# Antibody substitutions against an SRPBCC domain-containing protein

Target, an SRPBCC domain-containing protein from an Acidimicrobiales bacterium: MFDHPPVRTFRIFVDRINEWWDQRLHPEARTVLEAAPGGDFKQLWSSGGAFLATVAQVDAPYRLRLVGPLAIARPAHSVVEITFEPTPDGQGTVLVLHHECIGAVSPDTGATYERSWQDLIGRAFADRLRAG

Starting antibody Fv, numbered sequentially along each chain: VH: EVQLVESGGGLVQPGGSLRLSCAASGFTYNNAWTNWVRQAPGKGLEWVANINDDGSDKYYVDSVRGRFTISRDNAKNSLYLQMNSLRAEDTAVYYCARTSVEGFFGVTFNLAYWGQGTLVTVSS VL: DIQMTQSPSTLSASVGDRVTITCRASQSIFHFLAWYQQKPRKAPKLLIYKASTLQSGVPSRFSGSGSGTEFTLTISSLQPDDFATYYCQQVDKIPYTFGGGTKVEIK

This is the structural model for those sequences.
């Protein structure tokens, strides 16, 4: 749960993603998210980049759906559904993230993704949102 | 438990060469970068080089580019720093240091694990 | 290269004091900053990463704050084990430069 309404929470999530997304595949990687259908979620650096997902659906400021490999190096495919639900008083947001992954995954894949999401959303994004 | 042990330091004349080794153990994950960081006597820390897990990407600080080569041998779980054309200003304790392998989206590039260091002295 | 300016270079304090160390980057590094503690003849030890995330096993009296170009390491109540040299490091862009260090000494 976050202390800002969905419009602000969504805008910082999307527009400021490189200011809070801190897991990087390359030492100079920058994270890009274009929140439009067919938009890219990827990391870029001077010599290349890594595709993470395509935006399959966006209903700003309430919903973002991503589809893609999400940095798995093996044949795998994920769907990530992120919703920004207003609290009853309209002053806060409940962020709900649901991640499904199929393909060549290891026994630890689910737990490792959950730790990554908890760190990225529960700590890194939360800290960035509190800073304004 | 991750452990890093450096070796190969010593006394060498200017213009000489030396090869440092870092033996690693206890790796649980593959997506980690390993680094060399040095510290001249009585001075601060200086990042020197890093290399990714399969050795395909390598980066150097400008002062050592062209003289030092970072490499790894994953079968021996070892990291190397070949130092050529050594200068007096290369005198330092050399640390092997490694990132955490934390998430599927990469690493944070901070240095979570450090060896004890090995001293390199470049002097006539 | 990104310059990291750390202040003060030396700090005298007593056990129980609140200690604040600052680190300034020559350009925005977002939150890609780490803090390390180093005791004489020992390897550095990671304290804080991502500017404010406490490394596992580090006492809660250590905290980090800041983003962009200005960063702070705070020790809320200095303990005898905390007399050491502290370094910041940016990890935004190669080369991953360190600050000059802050030596925390007994007053």
């Amino acid at each position: 749960m976050f202390d800002h309404p969905p419009v602000r929470t969504f805008r910082i999530f999307v527009d400021r993603i490189n200011e809070w997304w801190d897991q990087r595949l390359h030492p100079e990687a920058r994270t890009v998210l274009e929140a439009a259908p067919g938009g890219d979620f990827k990391q870029l650096w001077s010599s290349g980049g890594a595709f993470l997902a395509t935006v399959a659906q966006v209903d700003a400021p309430y919903r973002l759906r991503l589809v893609g490999p999400l940095a798995i190096a093996r044949p795998a495919h994920s769907v990530v559904e992120i919703t920004f639900e207003p609290t009853p008083d309209g002053q806060g947001t409940v962020l709900v993230l649901h991640h499904e992954c199929i393909g060549a995954v290891s026994p630890d894949t689910g737990a490792t993704y959950e730790r990554s999401w908890q760190d990225l959303i529960g700590r890194a994004f939360a800290d960035r949102l509190r800073a304004g | 438990e991750v452990q890093l042990v450096e070796s190969g330091g010593g006394l060498v004349q200017p213009g000489g060469s030396l090869r440092l080794s870092c033996a690693a153990s206890g790796f649980t994950y593959n997506n980690a970068w390993t680094n060399w960081v040095r510290q001249a006597p009585g001075k601060g820390l200086e990042w020197v080089a890093n290399i990714n897990d399969d050795g395909s990407d390598k980066y150097y600080v400008d002062s050592v580019r062209g003289r030092f080569t970072i490499s790894r041998d994953n079968a021996k779980n070892s990291l190397y720093l070949q130092m050529n054309s050594l200068r007096a200003e290369d005198t330092a304790v050399y640390y092997c240091a490694r990132t955490s392998v934390e998430g599927f989206f990469g690493v944070t590039f901070n240095l979570a694990y450090w060896g004890q260091g090995t001293l390199v002295t470049v002097s006539s | 290269d990104i310059q990291m300016t750390q202040s003060p270079s030396t700090l005298s304090a007593s056990v129980g004091d609140r200690v604040t160390i600052t680190c300034r980057a020559s350009q925005s590094i977002f939150h890609f900053l780490a803090w390390y503690q180093q005791k004489p003849r020992k390897a550095p030890k990671l304290l804080i990463y991502k500017a404010s995330t406490l490394q596992s096993g580090v006492p809660s009296r250590f905290s980090g704050s800041g983003s962009g170009t200005e960063f702070t390491l705070t020790i809320s109540s200095l303990q005898p084990d905390d007399f050491a040299t502290y370094y910041c490091q940016q990890v935004d862009k190669i080369p991953y430069t360190f600050g000059g260090g802050t030596k925390v000494e007994i007053k």

All structures and binding effects here come from prediction, not laboratory testing.

## CDR-H3 and its neighboring loops

Q: How is predicted binding affected by heavy Phe104Ser with heavy Gly106Gln?

A: Very negatively; the starting design remains the reference. Heavy Phe104 rests against target Ile72, Thr109, Thr112 and Tyr113, while heavy Gly106 grazes target residues 23–25. The variant cannot be placed reliably, so contacts cannot explain the drop.

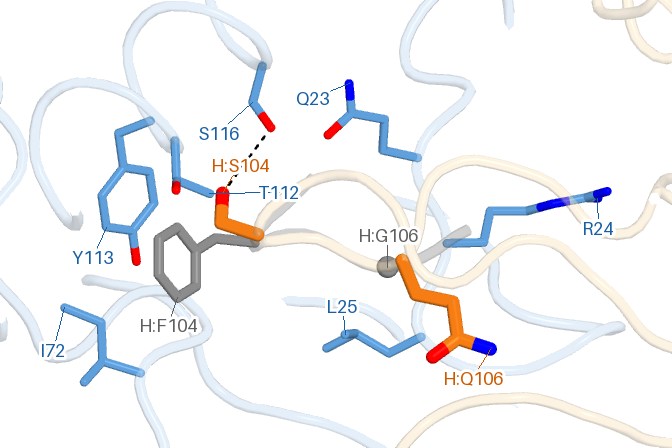
Heavy Phe104Ser and Gly106Gln near target Arg24 and Tyr113, with old side chains gray, new ones orange and target residues blue. Throughout, dashed lines are the polar contacts of just the one model drawn; the text goes by what most predictions agree on, which may be fewer bonds.

Q: True or false: light His31Arg with light Tyr96Phe strengthens predicted binding.

A: False; it is essentially unchanged, and the reference stays. Light Arg31 keeps the hydrogen bond to the target Glu19 backbone but approaches the similarly charged target Arg128. Light Phe96 still touches target Pro27, though without a hydroxyl to bond to its backbone.

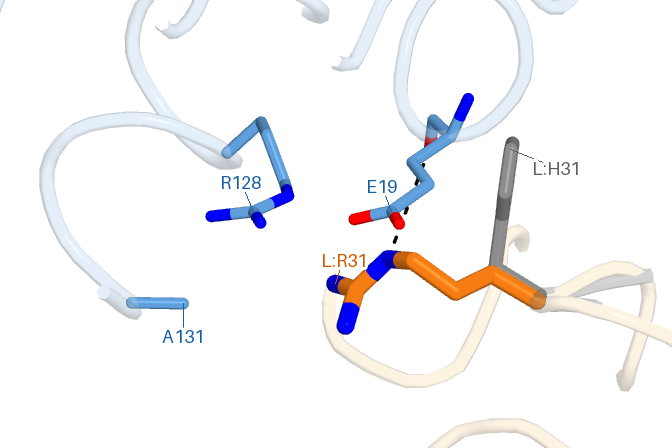
Light His31Arg near target Glu19 and Arg128, with the old binder overlaid on the new pose.

Q: Before ordering heavy Phe109Leu with light Ile94Met, should one expect better or worse binding than the reference?

A: Worse; predicted binding drops, and neither is kept. Heavy position 109 loses target Arg24 and His26, and light position 94 loses target Glu28. Both retain only target Pro27, suggesting poorer coverage of this loop.

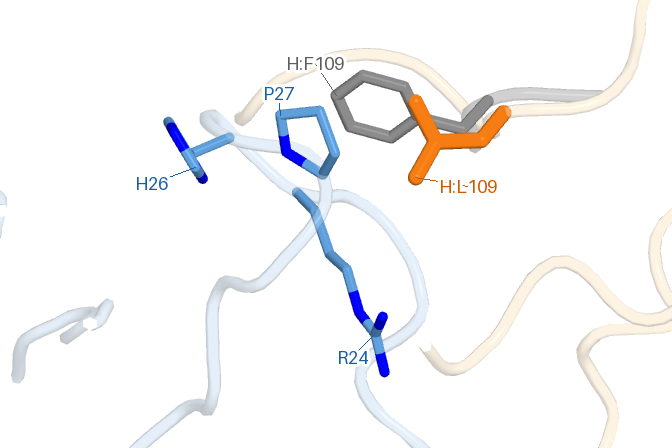
Heavy Phe109Leu beside target Arg24, His26 and Pro27.

Q: What does heavy Asp57Ser do to the modelled interaction?

A: Nothing notable; the reference stands. Neither side chain at this CDR-H2 position makes lasting contact with the target.

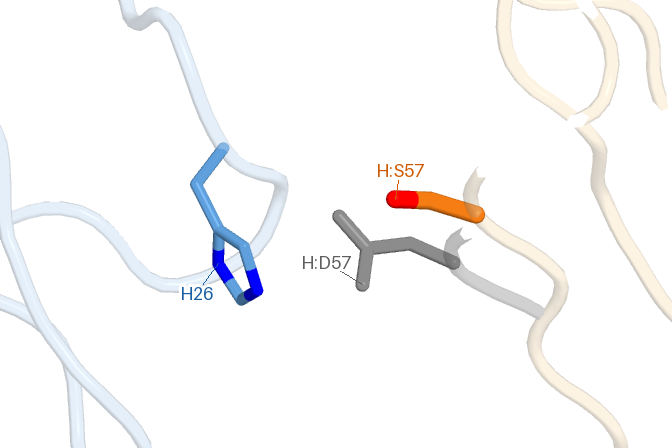
Heavy Asp57Ser near target His26.

## The light chain and the loops facing target residues 18–28

Q: Does light Phe32Arg with light Val91Thr sacrifice predicted binding strength?

A: No, strength improves, and this pair becomes the reference. In CDR-L1, light Phe32 lies against target Arg24. The arginine instead hydrogen-bonds to the backbones of target Asn18 and Trp21 and forms a salt bridge with target Asp22, which light Lys50 gives up. These bonds may outweigh the nearby positive charges of target Arg24 and Arg30. Light Thr91 retains the backbone bond to target Arg24, and neither substitution is tested alone.

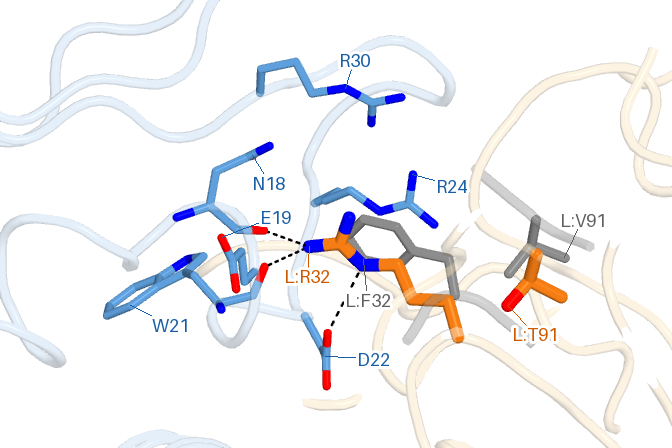
Light Phe32Arg and Val91Thr near target Asn18, Trp21, Asp22 and Arg24.

Q: Might heavy Gly103Glu with heavy Gly106Ala be expected to bind more poorly?

A: Yes, far poorer binding is expected, and the pair is dropped. Heavy Glu103 hydrogen-bonds to target Gln23 but sits near the negative target Asp119, while heavy Ala106 presses against target residues 23–25. Backbone bonds from heavy Phe104 to target Ser116 and heavy Phe105 to target Arg24 disappear. The added side chains may distort CDR-H3.

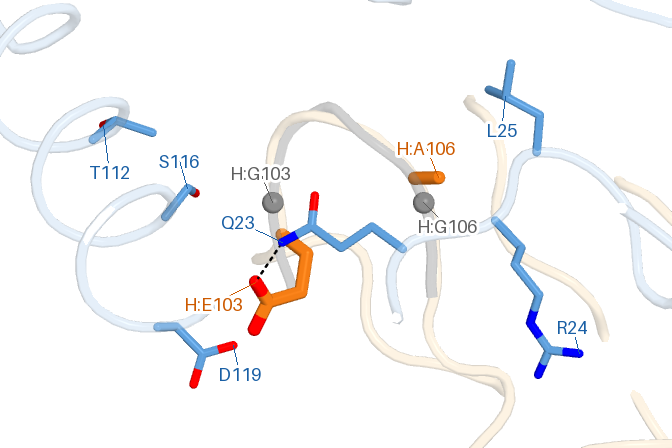
Heavy Gly103Glu and Gly106Ala near target Gln23, Arg24 and Asp119.

Q: How does heavy Val107Phe affect predicted binding?

A: It doesn't, really, so valine stays. Both residues bond to target Arg24 backbone to backbone, which may explain the tolerance, although heavy Phe105 loses its own bond there.

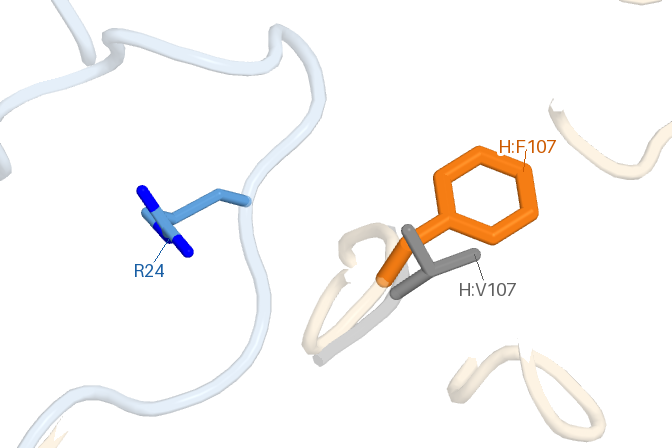
Heavy Val107Phe beside target Arg24.

Q: True or false: heavy Phe109Tyr with light Ser52Gly strengthens modelled binding.

A: False; it is about the same, and neither is kept. Heavy Tyr109 preserves the ring's packing and adds hydrogen bonds to the backbone of target residues 24–26, without a net gain. Light position 52 loses only glancing contact with target Arg123 and Asp127.

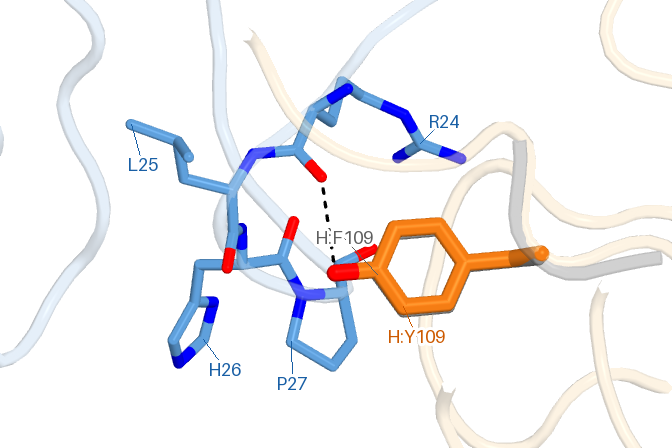
Heavy Phe109Tyr against target Arg24, Leu25, His26 and Pro27.

Q: If ordered, would heavy Tyr59Phe with light Phe30Tyr be expected to bind better or worse?

A: Neither; predicted binding is similar, and the reference stays. Heavy Phe59 gives up the hydrogen bond to target His26 but still covers it and target Pro27, so the hydroxyl seems dispensable. Either ring at light position 30 rests on target Glu19.

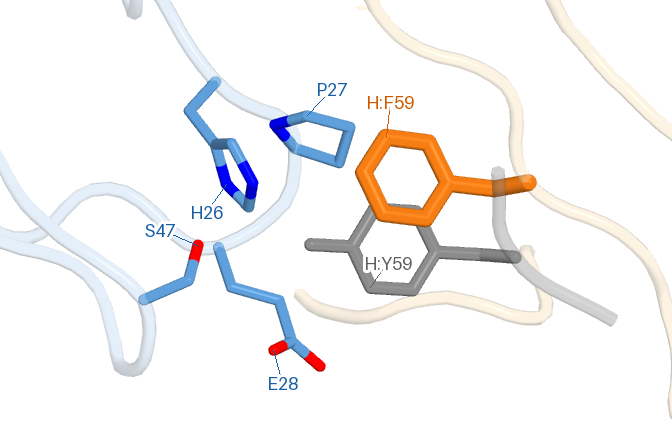
Heavy Tyr59Phe beside target His26 and Pro27.

## CDR-H3 and the edges of the interface

Q: What does heavy Phe105His with heavy Phe109Gly do to the predicted interaction?

A: It loosens it greatly, and both are discarded. Heavy Phe105 fills a largely hydrophobic pocket that includes target Trp21, Leu52, Leu70, Tyr113, Trp117 and Leu120. The more polar histidine leaves these for target Gln23 and Leu25, retaining Ala71. Heavy Gly109 also loses hold of the target loop, so both substitutions may contribute.

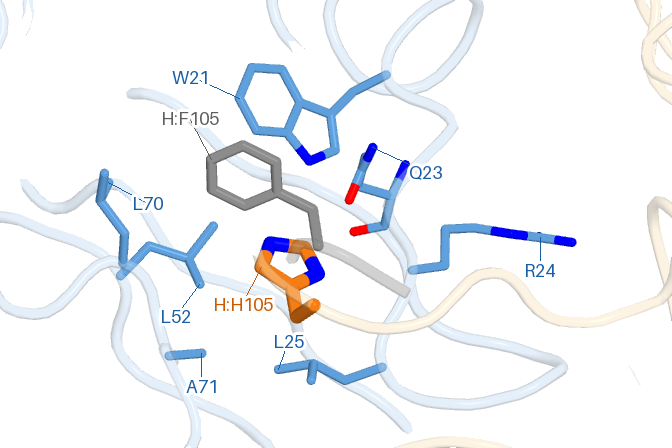
Heavy Phe105His near target Trp21, Gln23, Leu25 and Leu70.

Q: Does heavy Asp57Asn with light Ser52Ala sacrifice predicted binding strength?

A: No, strength is preserved, and the reference is unchanged. Heavy position 57 only brushes target His26 either way, and light position 52 loses faint contacts. Both appear peripheral.

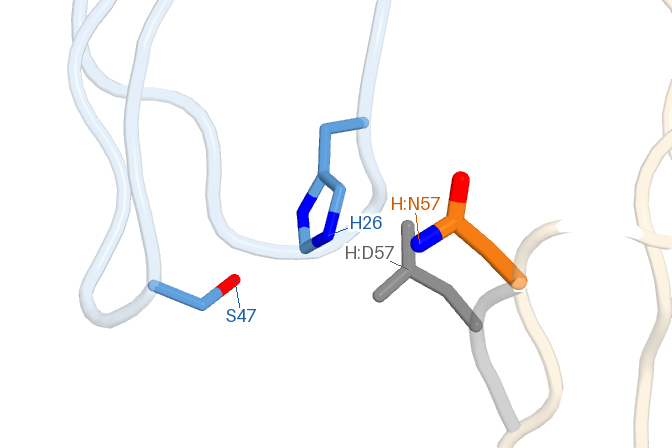
Heavy Asp57Asn near target His26 and Ser47.

Q: Might heavy Val107Pro be expected to bind more poorly?

A: No; predicted binding is similar, and valine stays. The backbone bond to target Arg24 survives. Since proline lacks an amide hydrogen, its carbonyl presumably makes that bond.

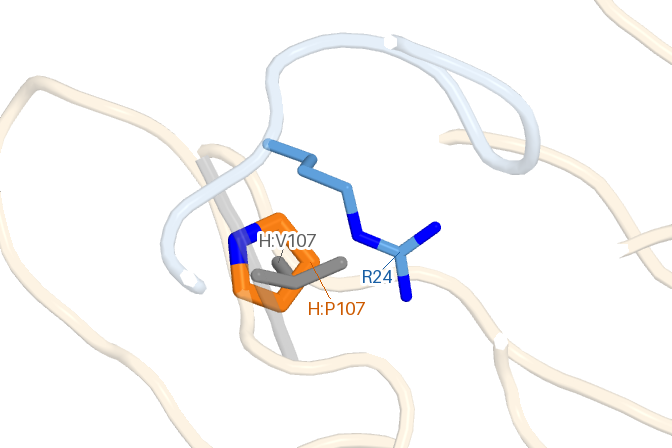
Heavy Val107Pro beside target Arg24.

Q: How is modelled binding affected by light Arg32Ala with light Thr53Arg?

A: Negatively, so neither is carried forward. Light Ala32 loses the bonds to target Asn18, Trp21 and Asp22, although light Lys50 reclaims the last. Light Arg53 forms salt bridges with target Asp119 and Asp127 but trades a hydrogen bond to target Arg123 for a nearby like charge. This fits a useful role for light Arg32 without isolating it.

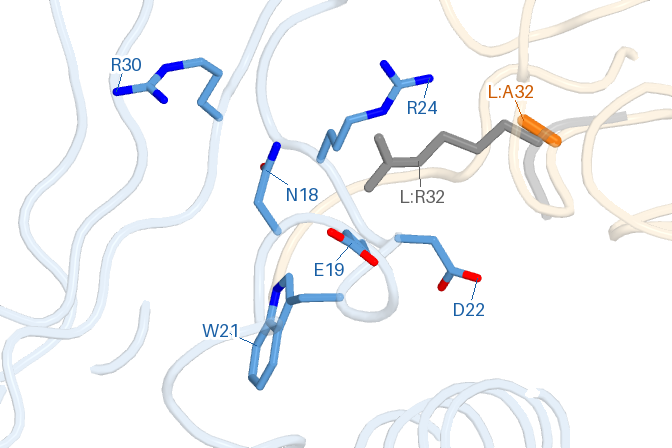
Light Arg32Ala near target Asn18, Trp21 and Asp22.

Q: True or false: heavy Tyr59Leu with heavy Gly106Ala strengthens predicted binding.

A: False; it gets weaker, and the reference stays. Heavy Leu59 leaves target His26 and touches Pro27 and Glu28. Heavy Ala106 again presses on target residues 23–25, and heavy Phe104 and Phe105 lose the same backbone bonds as in the earlier round with this alanine. The repetition suggests that even a methyl group crowds this spot.

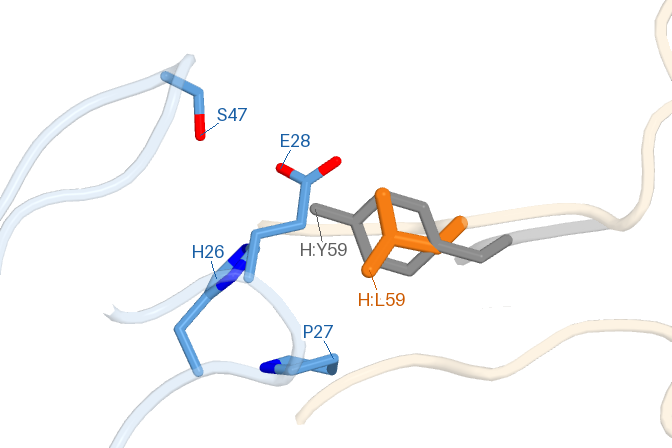
Heavy Tyr59Leu near target His26, Pro27 and Glu28.

## The tip and flank of CDR-H3

Q: Before ordering heavy Phe104Pro, should one expect better or worse binding than the reference?

A: Better; predicted binding improves, making this the reference. Proline keeps contact with target Thr112 and Tyr113 but loses target Thr109 and the bond to Ser116. Elsewhere, light Arg32 and Ile94 gain hydrogen bonds to target Asn18 and Glu28, respectively. Local contacts do not explain the gain; proline may stiffen the loop in a favorable shape.

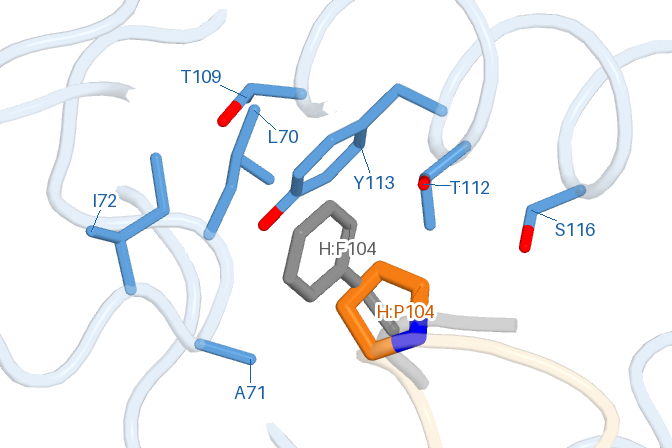
Heavy Phe104Pro against target Thr112 and Tyr113.

Q: What does heavy Phe105Asp with light Lys93Phe do to the modelled interaction?

A: It loosens it sharply, and the pair is dropped. Heavy Asp105 hydrogen-bonds to target Gln23, Ala71 and Tyr113 but abandons most of the pocket, which probably suits a charge poorly. Light Phe93 gains packing on target Glu28, while light Arg32 loses its salt bridge to target Asp22.

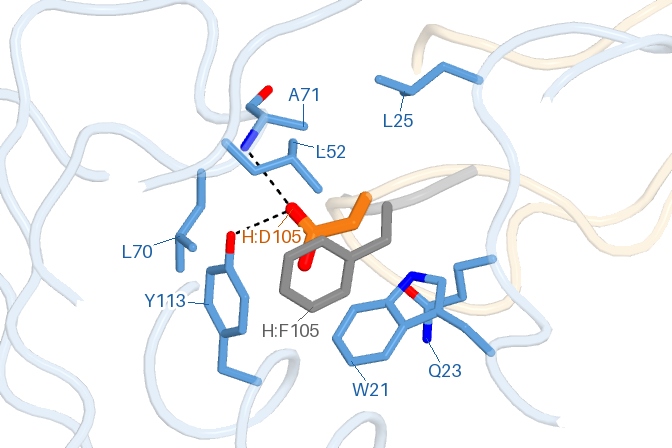
Heavy Phe105Asp near target Trp21, Gln23, Ala71 and Tyr113.

Q: Does heavy Val107Phe with heavy Asn110Gln sacrifice predicted binding strength?

A: No, strength improves, and both are kept. Heavy Phe107 retains the backbone bond to target Arg24, and heavy position 110 has no stable target contact before or after. Heavy Phe105 gains target Gln23 and Ala71 while losing Gln43 and Ser116, hinting at an indirect effect. Heavy Val107Phe alone was neutral before heavy Pro104 arrived, so the credit cannot be assigned.

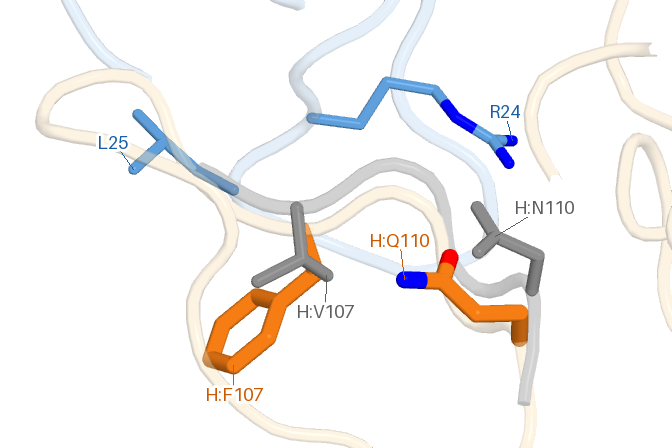
Heavy Val107Phe and Asn110Gln near target Arg24 and Leu25.

## What this target wants

The best design carries heavy Phe104Pro, Val107Phe and Asn110Gln with light Phe32Arg and Val91Thr. It is predicted to bind far better than the starting design, with a confidently modelled interface.

Final sequence: VH: EVQLVESGGGLVQPGGSLRLSCAASGFTYNNAWTNWVRQAPGKGLEWVANINDDGSDKYYVDSVRGRFTISRDNAKNSLYLQMNSLRAEDTAVYYCARTSVEGPFGFTFQLAYWGQGTLVTVSS VL: DIQMTQSPSTLSASVGDRVTITCRASQSIFHRLAWYQQKPRKAPKLLIYKASTLQSGVPSRFSGSGSGTEFTLTISSLQPDDFATYYCQQTDKIPYTFGGGTKVEIK

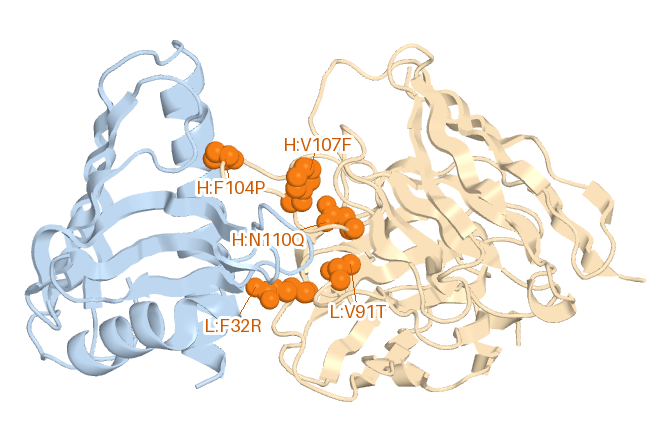
The final complex, with the target pale blue, the binder pale orange and substituted side chains as orange spheres.

The predictions favor phenylalanine at heavy 105, filling the target's hydrophobic pocket, with proline at heavy 104 against the neighboring helix. Along target residues 24–28, they favor aromatic rings at heavy 59 and 109, with or without a hydroxyl. Heavy 107 contributes its backbone and accepts varied nonpolar side chains. Arginine at light 32, introduced with light Thr91, suits the backbone around target Asn18 and Trp21. Heavy 57 and light 52 tolerate the small substitutions tried.

Although the evidence comes from paired substitutions, the predictions argue against polar or charged residues at heavy 105, losing the ring at heavy 59 or 109, and replacing the glycines at heavy 103 and especially 106.